Side-chain choices in a minibinder for a bacterial peptidase-like domain

The surface covered by the binder was largely nonpolar, made up of one face of a helix, a strand and the loops around them. It belonged to the target, a bacterial Xaa-Pro dipeptidyl-peptidase-like domain-containing protein, possibly represented here by a single domain. Every structure and binding outcome below came from computer prediction, and none was measured.

Target sequence: MSREDNTLLSNLMVAMRDGVRLATDVYLPADVRGAGDAAGAFPAILERTPYGKTIPSRSERSVTEPKPLGRAEVASYFTARGYAFVYQDCRGTHGSEGEFTKYLSEGEDGYDTIQWMAAQPWCDGRVGTMGLSYAAHTQVAAACLSPPALKAMFVDSGGFFDASPGWSL

Starting binder, 82 residues: MSKIEKIEEKLKKLSLNYENQEKFVDIIEEAYELGIRQVVLPEKDEDGNNILTFYLYDEETGEEAKVKVKFTKDGKAKKIKF

Computed backbone of the complex, before any changes:
Amino acid sequence: MSREDNTLLSNLMVAMRDGVRLATDVYLPADVRGAGDAAGAFPAILERTPYGKTIPSRSERSVTEPKPLGRAEVASYFTARGYAFVYQDCRGTHGSEGEFTKYLSEGEDGYDTIQWMAAQPWCDGRVGTMGLSYAAHTQVAAACLSPPALKAMFVDSGGFFDASPGWSL
Amino acid sequence: MSKIEKIEEKLKKLSLNYENQEKFVDIIEEAYELGIRQVVLPEKDEDGNNILTFYLYDEETGEEAKVKVKFTKDGKAKKIKF
Repeated sequence: MSREDNTLLSNLMVAMRDGVRLATDVYLPADVRGAGDAAGAFPAILERTPYGKTIPSRSERSVTEPKPLGRAEVASYFTARGYAFVYQDCRGTHGSEGEFTKYLSEGEDGYDTIQWMAAQPWCDGRVGTMGLSYAAHTQVAAACLSPPALKAMFVDSGGFFDASPGWSL
Repeated sequence: MSKIEKIEEKLKKLSLNYENQEKFVDIIEEAYELGIRQVVLPEKDEDGNNILTFYLYDEETGEEAKVKVKFTKDGKAKKIKF
């Protein structure tokens, strides 16, 4: 692994308010590791998905890269730009505990995950979310609960294809 | 009416609550299928109600729009079992 690669914290089991643990991958900018990176706190982006946090999603497209992008490739786009990027398996799906009951838990789980991220030493307290389809639902559900750290929502792939300058976190 | 104007109109008529949440997500997905990019900023109005400000961009034409969508203040999202 070179110093230009991001750092991956794989399958962190993050506890929600009821104790159910959700499998969570954290990608961090790697460029600060070799430079004495004690000051490496970043704004963070979260996608929560029932489709598998390691399975490519159609919400990740690039105008300049015609082949499909994998989860790590999408995360690298953001970590190269100074963001932590976080994927989480929704409750009751893939690596996460609990029972999947379509739509029912996403507000509270999203809130708890966003606030957990904001409290991490690698996060500067600002969280954005992204995703399509069910992942768009996870964003709206969490936003309804007004998590203090939630600063922006990227509801489609346009949010990470070099959105206009005024749309950064 | 352009694609972005159609999406803008649908969003303007919607107040977000439990009963409308799936309809809201359907509009978001329609915008995506039309090539309309969306960035959303959460805000509060002067009464403390949550507002989502949508910045819409049609990647094909370069058109832009801005739309505010209001939640109920208490969010009753705990009651929104989805």

At the start, the binder's second helix lay against the target's His137 and Val140, while its loop residues Leu16 and Phe71 met the target's Cys144. Its first strand ran along the target's strand, with a backbone hydrogen bond from binder Val40 to target Met153. Each step mutated the incumbent, the best binder so far, and was judged against it.

Step 1. Leucine in place of Tyr55, with asparagine in place of Phe82, looked like a large upgrade in silico. In the binder's second strand, Tyr55 had rested on the target's Trp167, which leucine only grazed. Position 82, at the binder's end, had no lasting contact in either form. Binder Gln21 traded its hydrogen bond to target His137 for packing on Cys144, and binder Val25 gained the target's Val140 as Phe24 lost its hold there. The helix may have settled better, but neither mutation could be credited alone. This variant became the incumbent.

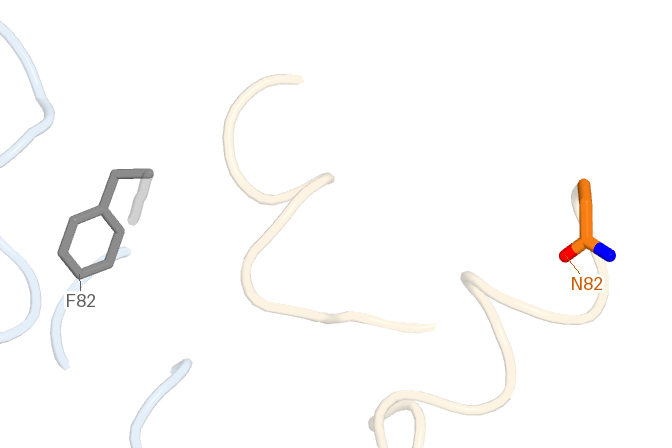
Asparagine in place of Phe82, with the old binder laid onto the new pose and no target residue near enough to draw; close-ups show old side chains in gray, new ones in orange and target residues in blue. Throughout, dashed lines are the polar contacts of just the one model drawn; some don't hold up in repeat predictions, and the text doesn't count them.

Step 2. For isoleucine in place of Leu52, the computation gave far weaker binding. This second-strand leucine had only brushed the target's Ala143 and Met153, yet the variant could not be placed confidently. Isoleucine branches nearer the backbone, so it may have fitted poorly within the binder or beside the target. Leu52 stayed.

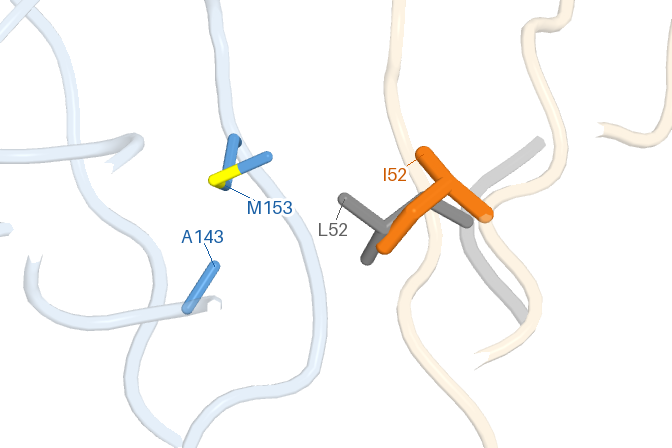
Isoleucine in place of Leu52, with target Ala143 and Met153.

Step 3. The mutant with aspartate in place of Glu22 and threonine in place of Leu41 was expected to bind far less avidly than the incumbent. Glu22, in the second helix, had leaned on the target's Tyr103, and Leu41, in the first strand, on its Ala152. No reliable pose emerged. Either shorter side chain might have lost its reach, and both were dropped.

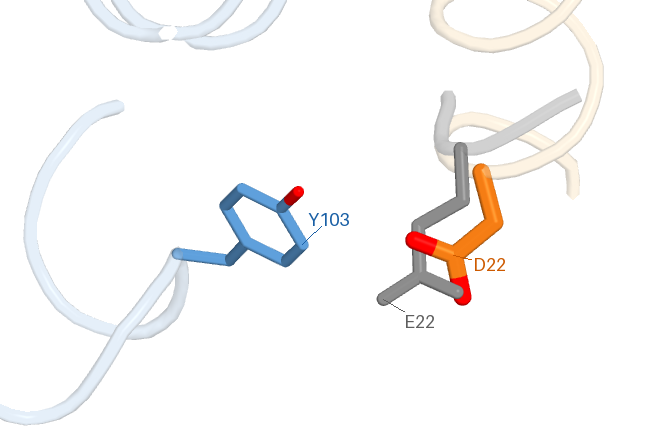
Aspartate in place of Glu22 beside target Tyr103, with the variant laid onto the earlier design's pose.

Step 4. Phenylalanine in place of Val39 made the binder likely looser, by prediction. From the first strand, valine had packed against the target's Phe154 and Trp167. The ring kept Phe154 and added Ala152 and Met153, but gave up Trp167. Binder Arg37 gained target Asp156, while binder Val25 left target Val140 and binder Gln38 lost its backbone hydrogen bond to target Val155. The extra bulk seemed to disturb the fit, and valine was retained.

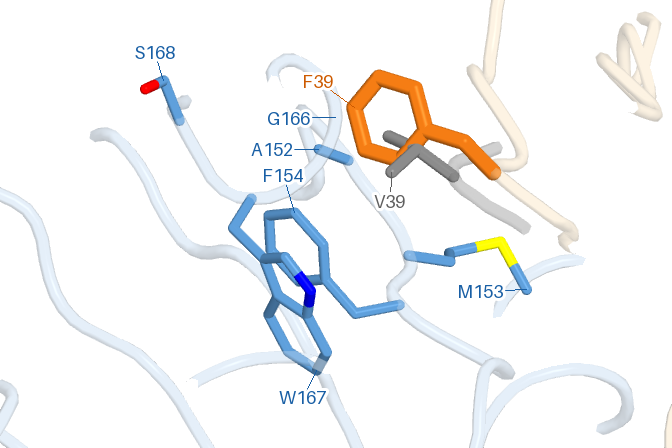
Phenylalanine in place of Val39, with target Ala152, Met153, Phe154 and Trp167.

Step 5. With leucine in place of Gln38 and valine in place of Tyr57, affinity was estimated to be far below the incumbent's. Gln38 had packed on the target's Val155 besides bonding to its backbone, while Tyr57, in the second strand, had skimmed the target's Pro165 and Trp167. The model found no convincing arrangement, so the cause stayed unclear. Neither mutation was kept.

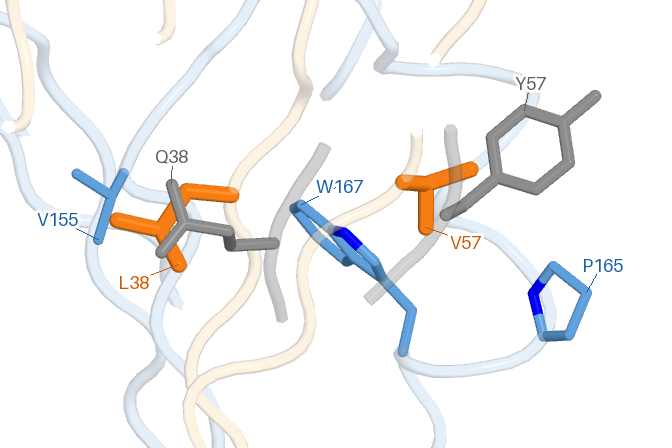
Leucine in place of Gln38 and valine in place of Tyr57, with target Val155, Pro165 and Trp167.

Step 6. Checked in silico, methionine in place of Tyr32 looked like a wash. This second-helix position still packed on the target's Leu132 and now reached Asp156. Binder Gln21 and Val40 gained packing on target His137 and Val155 respectively, while binder Gln38 lost its backbone bond. A flexible nonpolar chain apparently served as well as the ring. The incumbent stood.

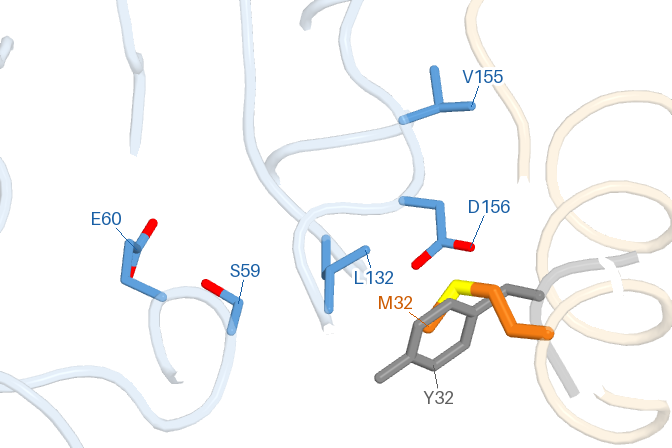
Methionine in place of Tyr32, with target Leu132, Val155 and Asp156.

Step 7. Serine in place of Glu22, with arginine in place of Leu55, gave weaker computed binding. Serine no longer held the target's Tyr103, and arginine lost leucine's light touch on Trp167. The binder shifted, bringing its Leu52 onto target Ala143 and taking its Val39 off target Trp167. Lost packing on these aromatic residues was a plausible cause, though the mutations were not separated. Both were discarded.

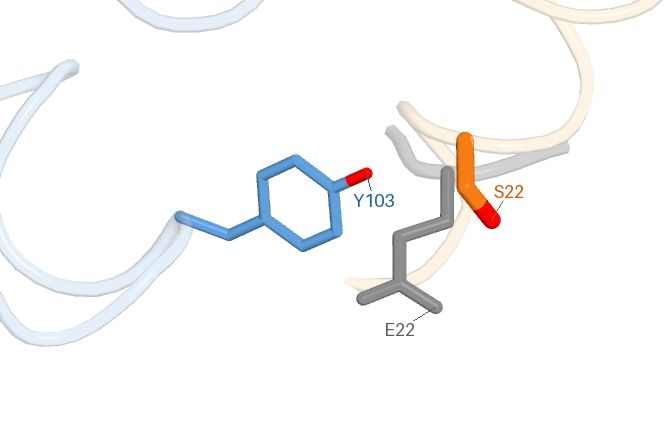
Serine in place of Glu22, with target Tyr103.

Step 8. The mutant with only valine in place of Tyr57 was predicted to bind less avidly than the incumbent. The faint contacts with the target's Pro165 and Trp167 vanished, but they seemed too small to explain the result. The loss was milder than in step 5, suggesting that leucine at binder position 38 had added to the damage there. Tyr57 stayed.

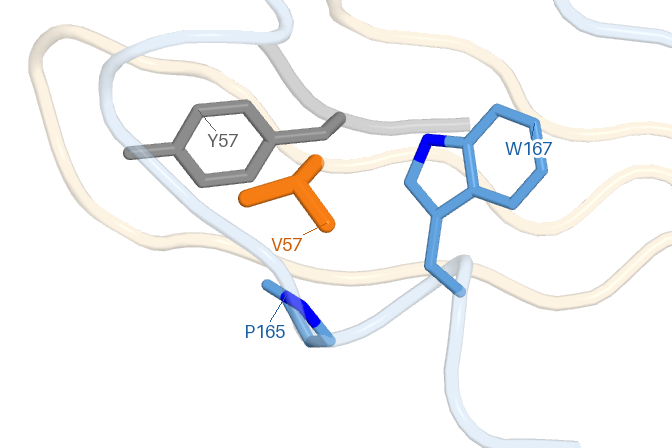
Valine in place of Tyr57, with target Pro165 and Trp167.

Step 9. Phenylalanine in place of Leu16 made the binder likely much tighter, according to the model. From its loop, leucine had packed only on the target's Cys144, whereas the ring covered Val140, Ala143 and Cys144. These small nonpolar side chains share one face of a helix, and a broad ring probably buried that patch more fully. The variant became the incumbent.

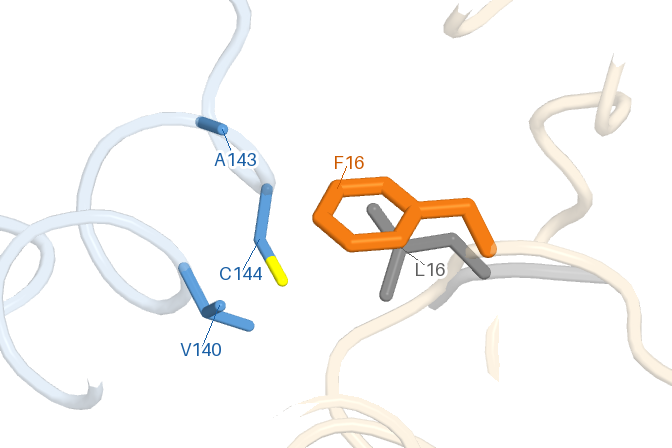
Phenylalanine in place of Leu16, with target Val140, Ala143 and Cys144.

Step 10. For serine in place of Asn17 and leucine in place of Ile80, estimated affinity was lower than the incumbent's. Loop position 17 grazed the target's Cys144 before and after, and loop position 80 never held the target steadily. Binder Tyr32 gained target Ser157. These contacts did not account for the decline, and the pair was dropped.

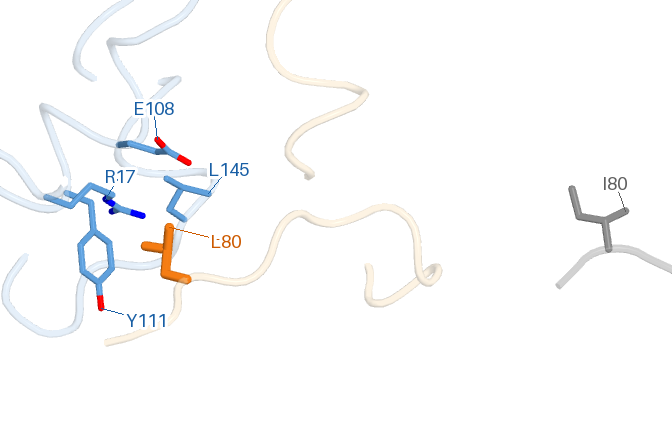
Leucine in place of Ile80, with the old binder laid onto the new pose and target Arg17, Glu108, Tyr111 and Leu145 drawn.

Step 11. Methionine in place of Gln21 looked like a downgrade in silico. This second-helix position kept its packing on the target's Val140 and Ala141 and added His137, so more contact did not mean better predicted binding. Glutamine's polar tip may have suited a partly exposed site better. It was retained.

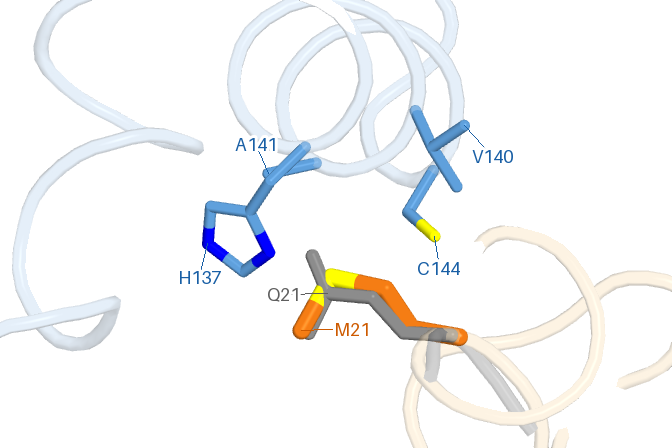
Methionine in place of Gln21, with target His137, Val140, Ala141 and Cys144.

Step 12. Computed binding was essentially unaltered by threonine in place of Gln38 and glutamate in place of Tyr57. Threonine kept the packing on the target's Val155 and restored a backbone hydrogen bond to it. Glutamate lost the slight contact with target Trp167, while binder Glu22 gained a hydrogen bond to target His137. Gains may have offset losses, so tyrosine was not indispensable in this combination. The incumbent remained.

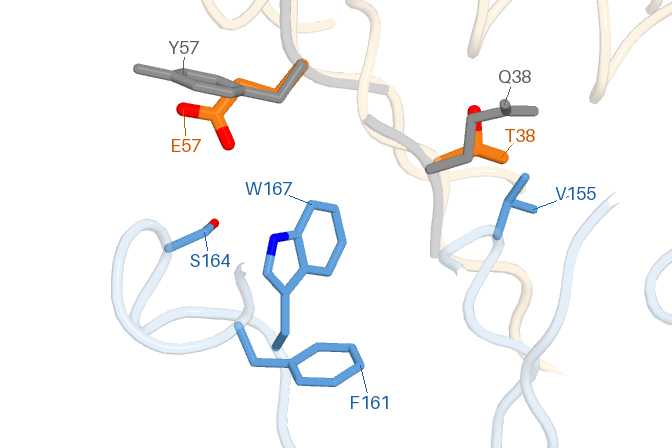
Threonine in place of Gln38 and glutamate in place of Tyr57, with target Val155, Phe161, Ser164 and Trp167.

Step 13. The mutant with glutamate in place of Tyr18 and asparagine in place of Lys81 was expected to bind less avidly. In the second helix, Tyr18 had lightly touched the target's Tyr103, Leu104 and Cys144; glutamate grazed only Cys144 and Leu145. Loop position 81 stayed out of steady contact. A charge may have suited these nonpolar neighbours poorly, but it was not tested alone. Neither mutation was kept.

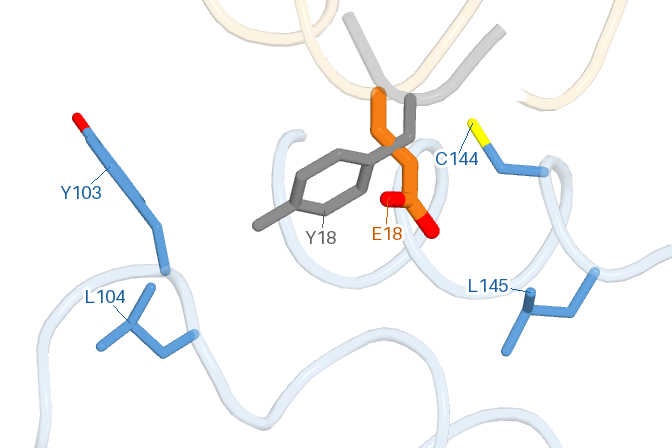
Glutamate in place of Tyr18, with target Tyr103, Leu104, Cys144 and Leu145.

Step 14. Leucine in place of Glu59 left the binder likely on par with the incumbent, by prediction. Neither side chain at this loop position engaged the target steadily, which probably explained the indifference. Glu59 stayed.

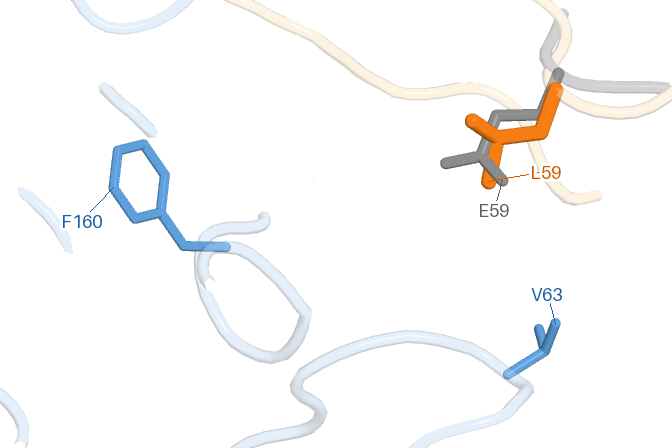
Leucine in place of Glu59, with target Val63 and Phe160.

Step 15. With leucine in place of Val40, affinity was estimated to be close to the incumbent's. Both residues packed on the target's Met153 and made the same hydrogen bond with it. That bond uses backbone atoms, which presumably left some freedom in the side chain. Valine was retained.

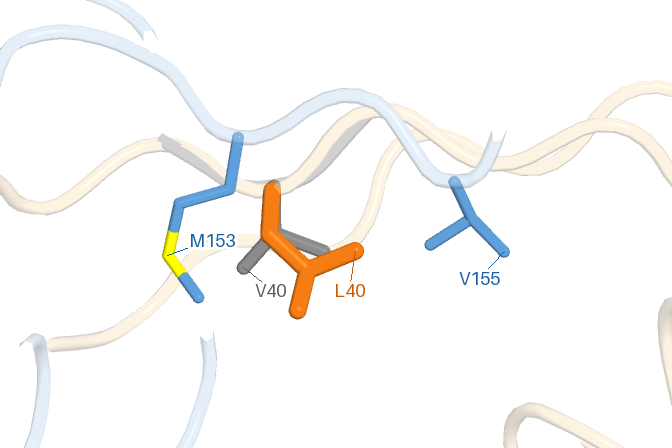
Leucine in place of Val40, with target Met153 and Val155.

Step 16. In silico, isoleucine in place of Phe24, with leucine in place of Ile80, looked like a downgrade. The second helix lost its slight touch from position 24 to the target's Val140, and position 80 again made no lasting contact. Steps 10 and 16 shared the mutation at 80, making it a suspect, though it was never isolated. The incumbent stood.

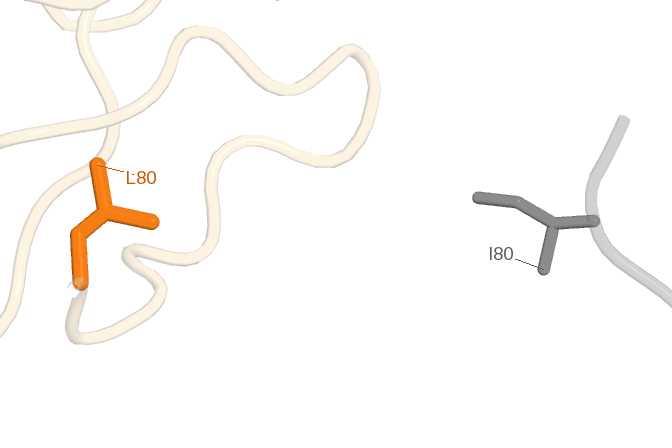
Leucine in place of Ile80, with the old binder laid onto the new pose and no target residue near enough to draw.

Step 17. Weaker binding was computed for proline in place of Asn50 with leucine in place of Phe71. Position 50, in the second strand, grazed the target's Ser146 either way. Phe71 had packed on the target's Cys144, whereas leucine merely skimmed Ala143, Cys144 and Ser146. Losing the ring may have uncovered the patch, or proline may have strained the strand. Both were rejected.

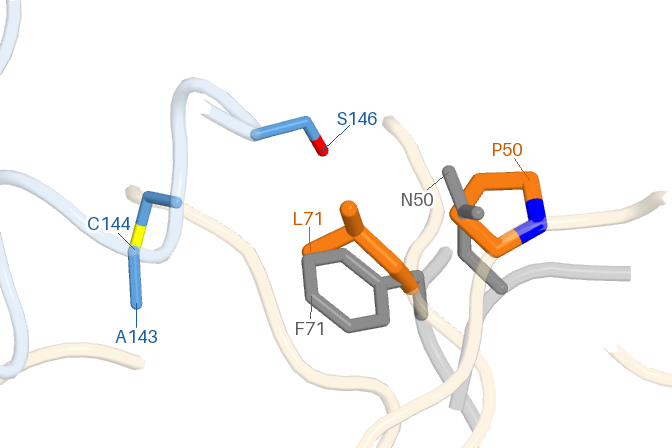
Proline in place of Asn50 and leucine in place of Phe71, with target Ala143, Cys144 and Ser146.

Step 18. The mutant with leucine in place of Phe16 and aspartate in place of Val25 was predicted to bind far less avidly. Leucine held only the target's Val140. Aspartate abandoned valine's packing on target His137 and Val140 and hydrogen-bonded to Tyr103. The binder moved, its Gln21 bonding to target His137 and its Phe24 settling on target Val140. Undoing step 9 probably hurt, and a charge beside the nonpolar patch may have added to that. Neither was kept.

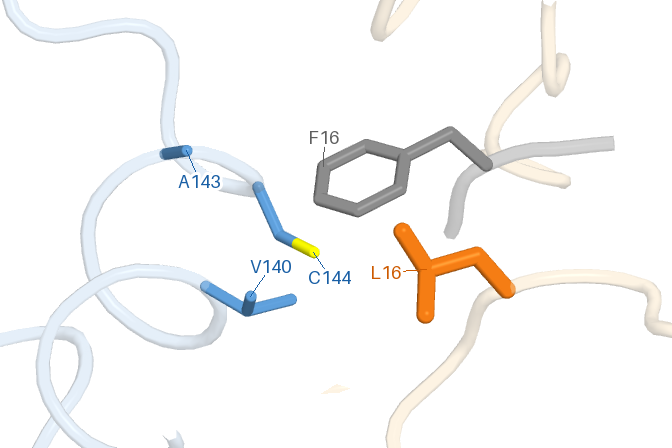
Leucine in place of Phe16, with target Val140, Ala143 and Cys144.

The best design overall was that of step 9, carrying Phe16, Leu55 and Asn82. Its interface was modelled with confidence, and its predicted binding was far better than that of the start.

Final binder: MSKIEKIEEKLKKLSFNYENQEKFVDIIEEAYELGIRQVVLPEKDEDGNNILTFLLYDEETGEEAKVKVKFTKDGKAKKIKN

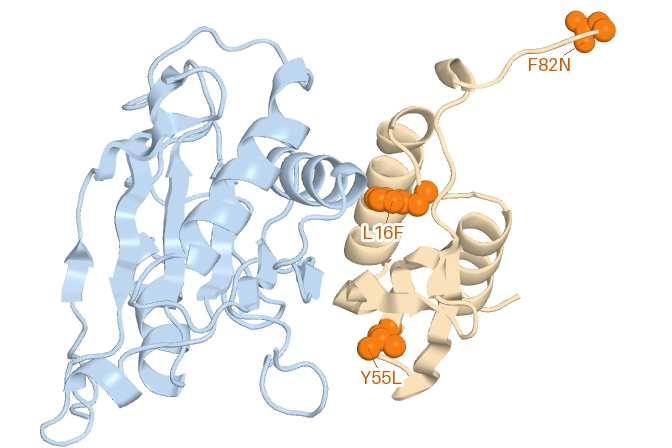
The whole final complex, with the target in pale blue, the binder in pale orange and side chains differing from the start as orange spheres.

The predictions favored, above all, nonpolar cover for the target's Val140, Ala143 and Cys144. An aromatic ring at binder position 16 gave the clearest gain, alongside the binder's Phe71, Val25 and polar Gln21. Along the target's strand, they favored a backbone hydrogen bond to Met153 from valine or leucine at binder position 40, with compact Val39 against target Phe154 and Trp167, and Leu41 against target Ala152. Binder Glu22 reached target Tyr103, binder Ile28 and Gln38 met target Val155, binder Pro42 lay on target Leu150 and Lys151, and either tyrosine or methionine at binder position 32 covered target Leu132.

Within the binder, the predictions argued against phenylalanine at 39, isoleucine at 52, methionine at 21 and valine at 57. On the less certain evidence of paired mutations, they also discouraged shortening Glu22 or Leu41, leucine at 38, 71 or 80, and acidic side chains at 18 or 25, next to the target's nonpolar helix face.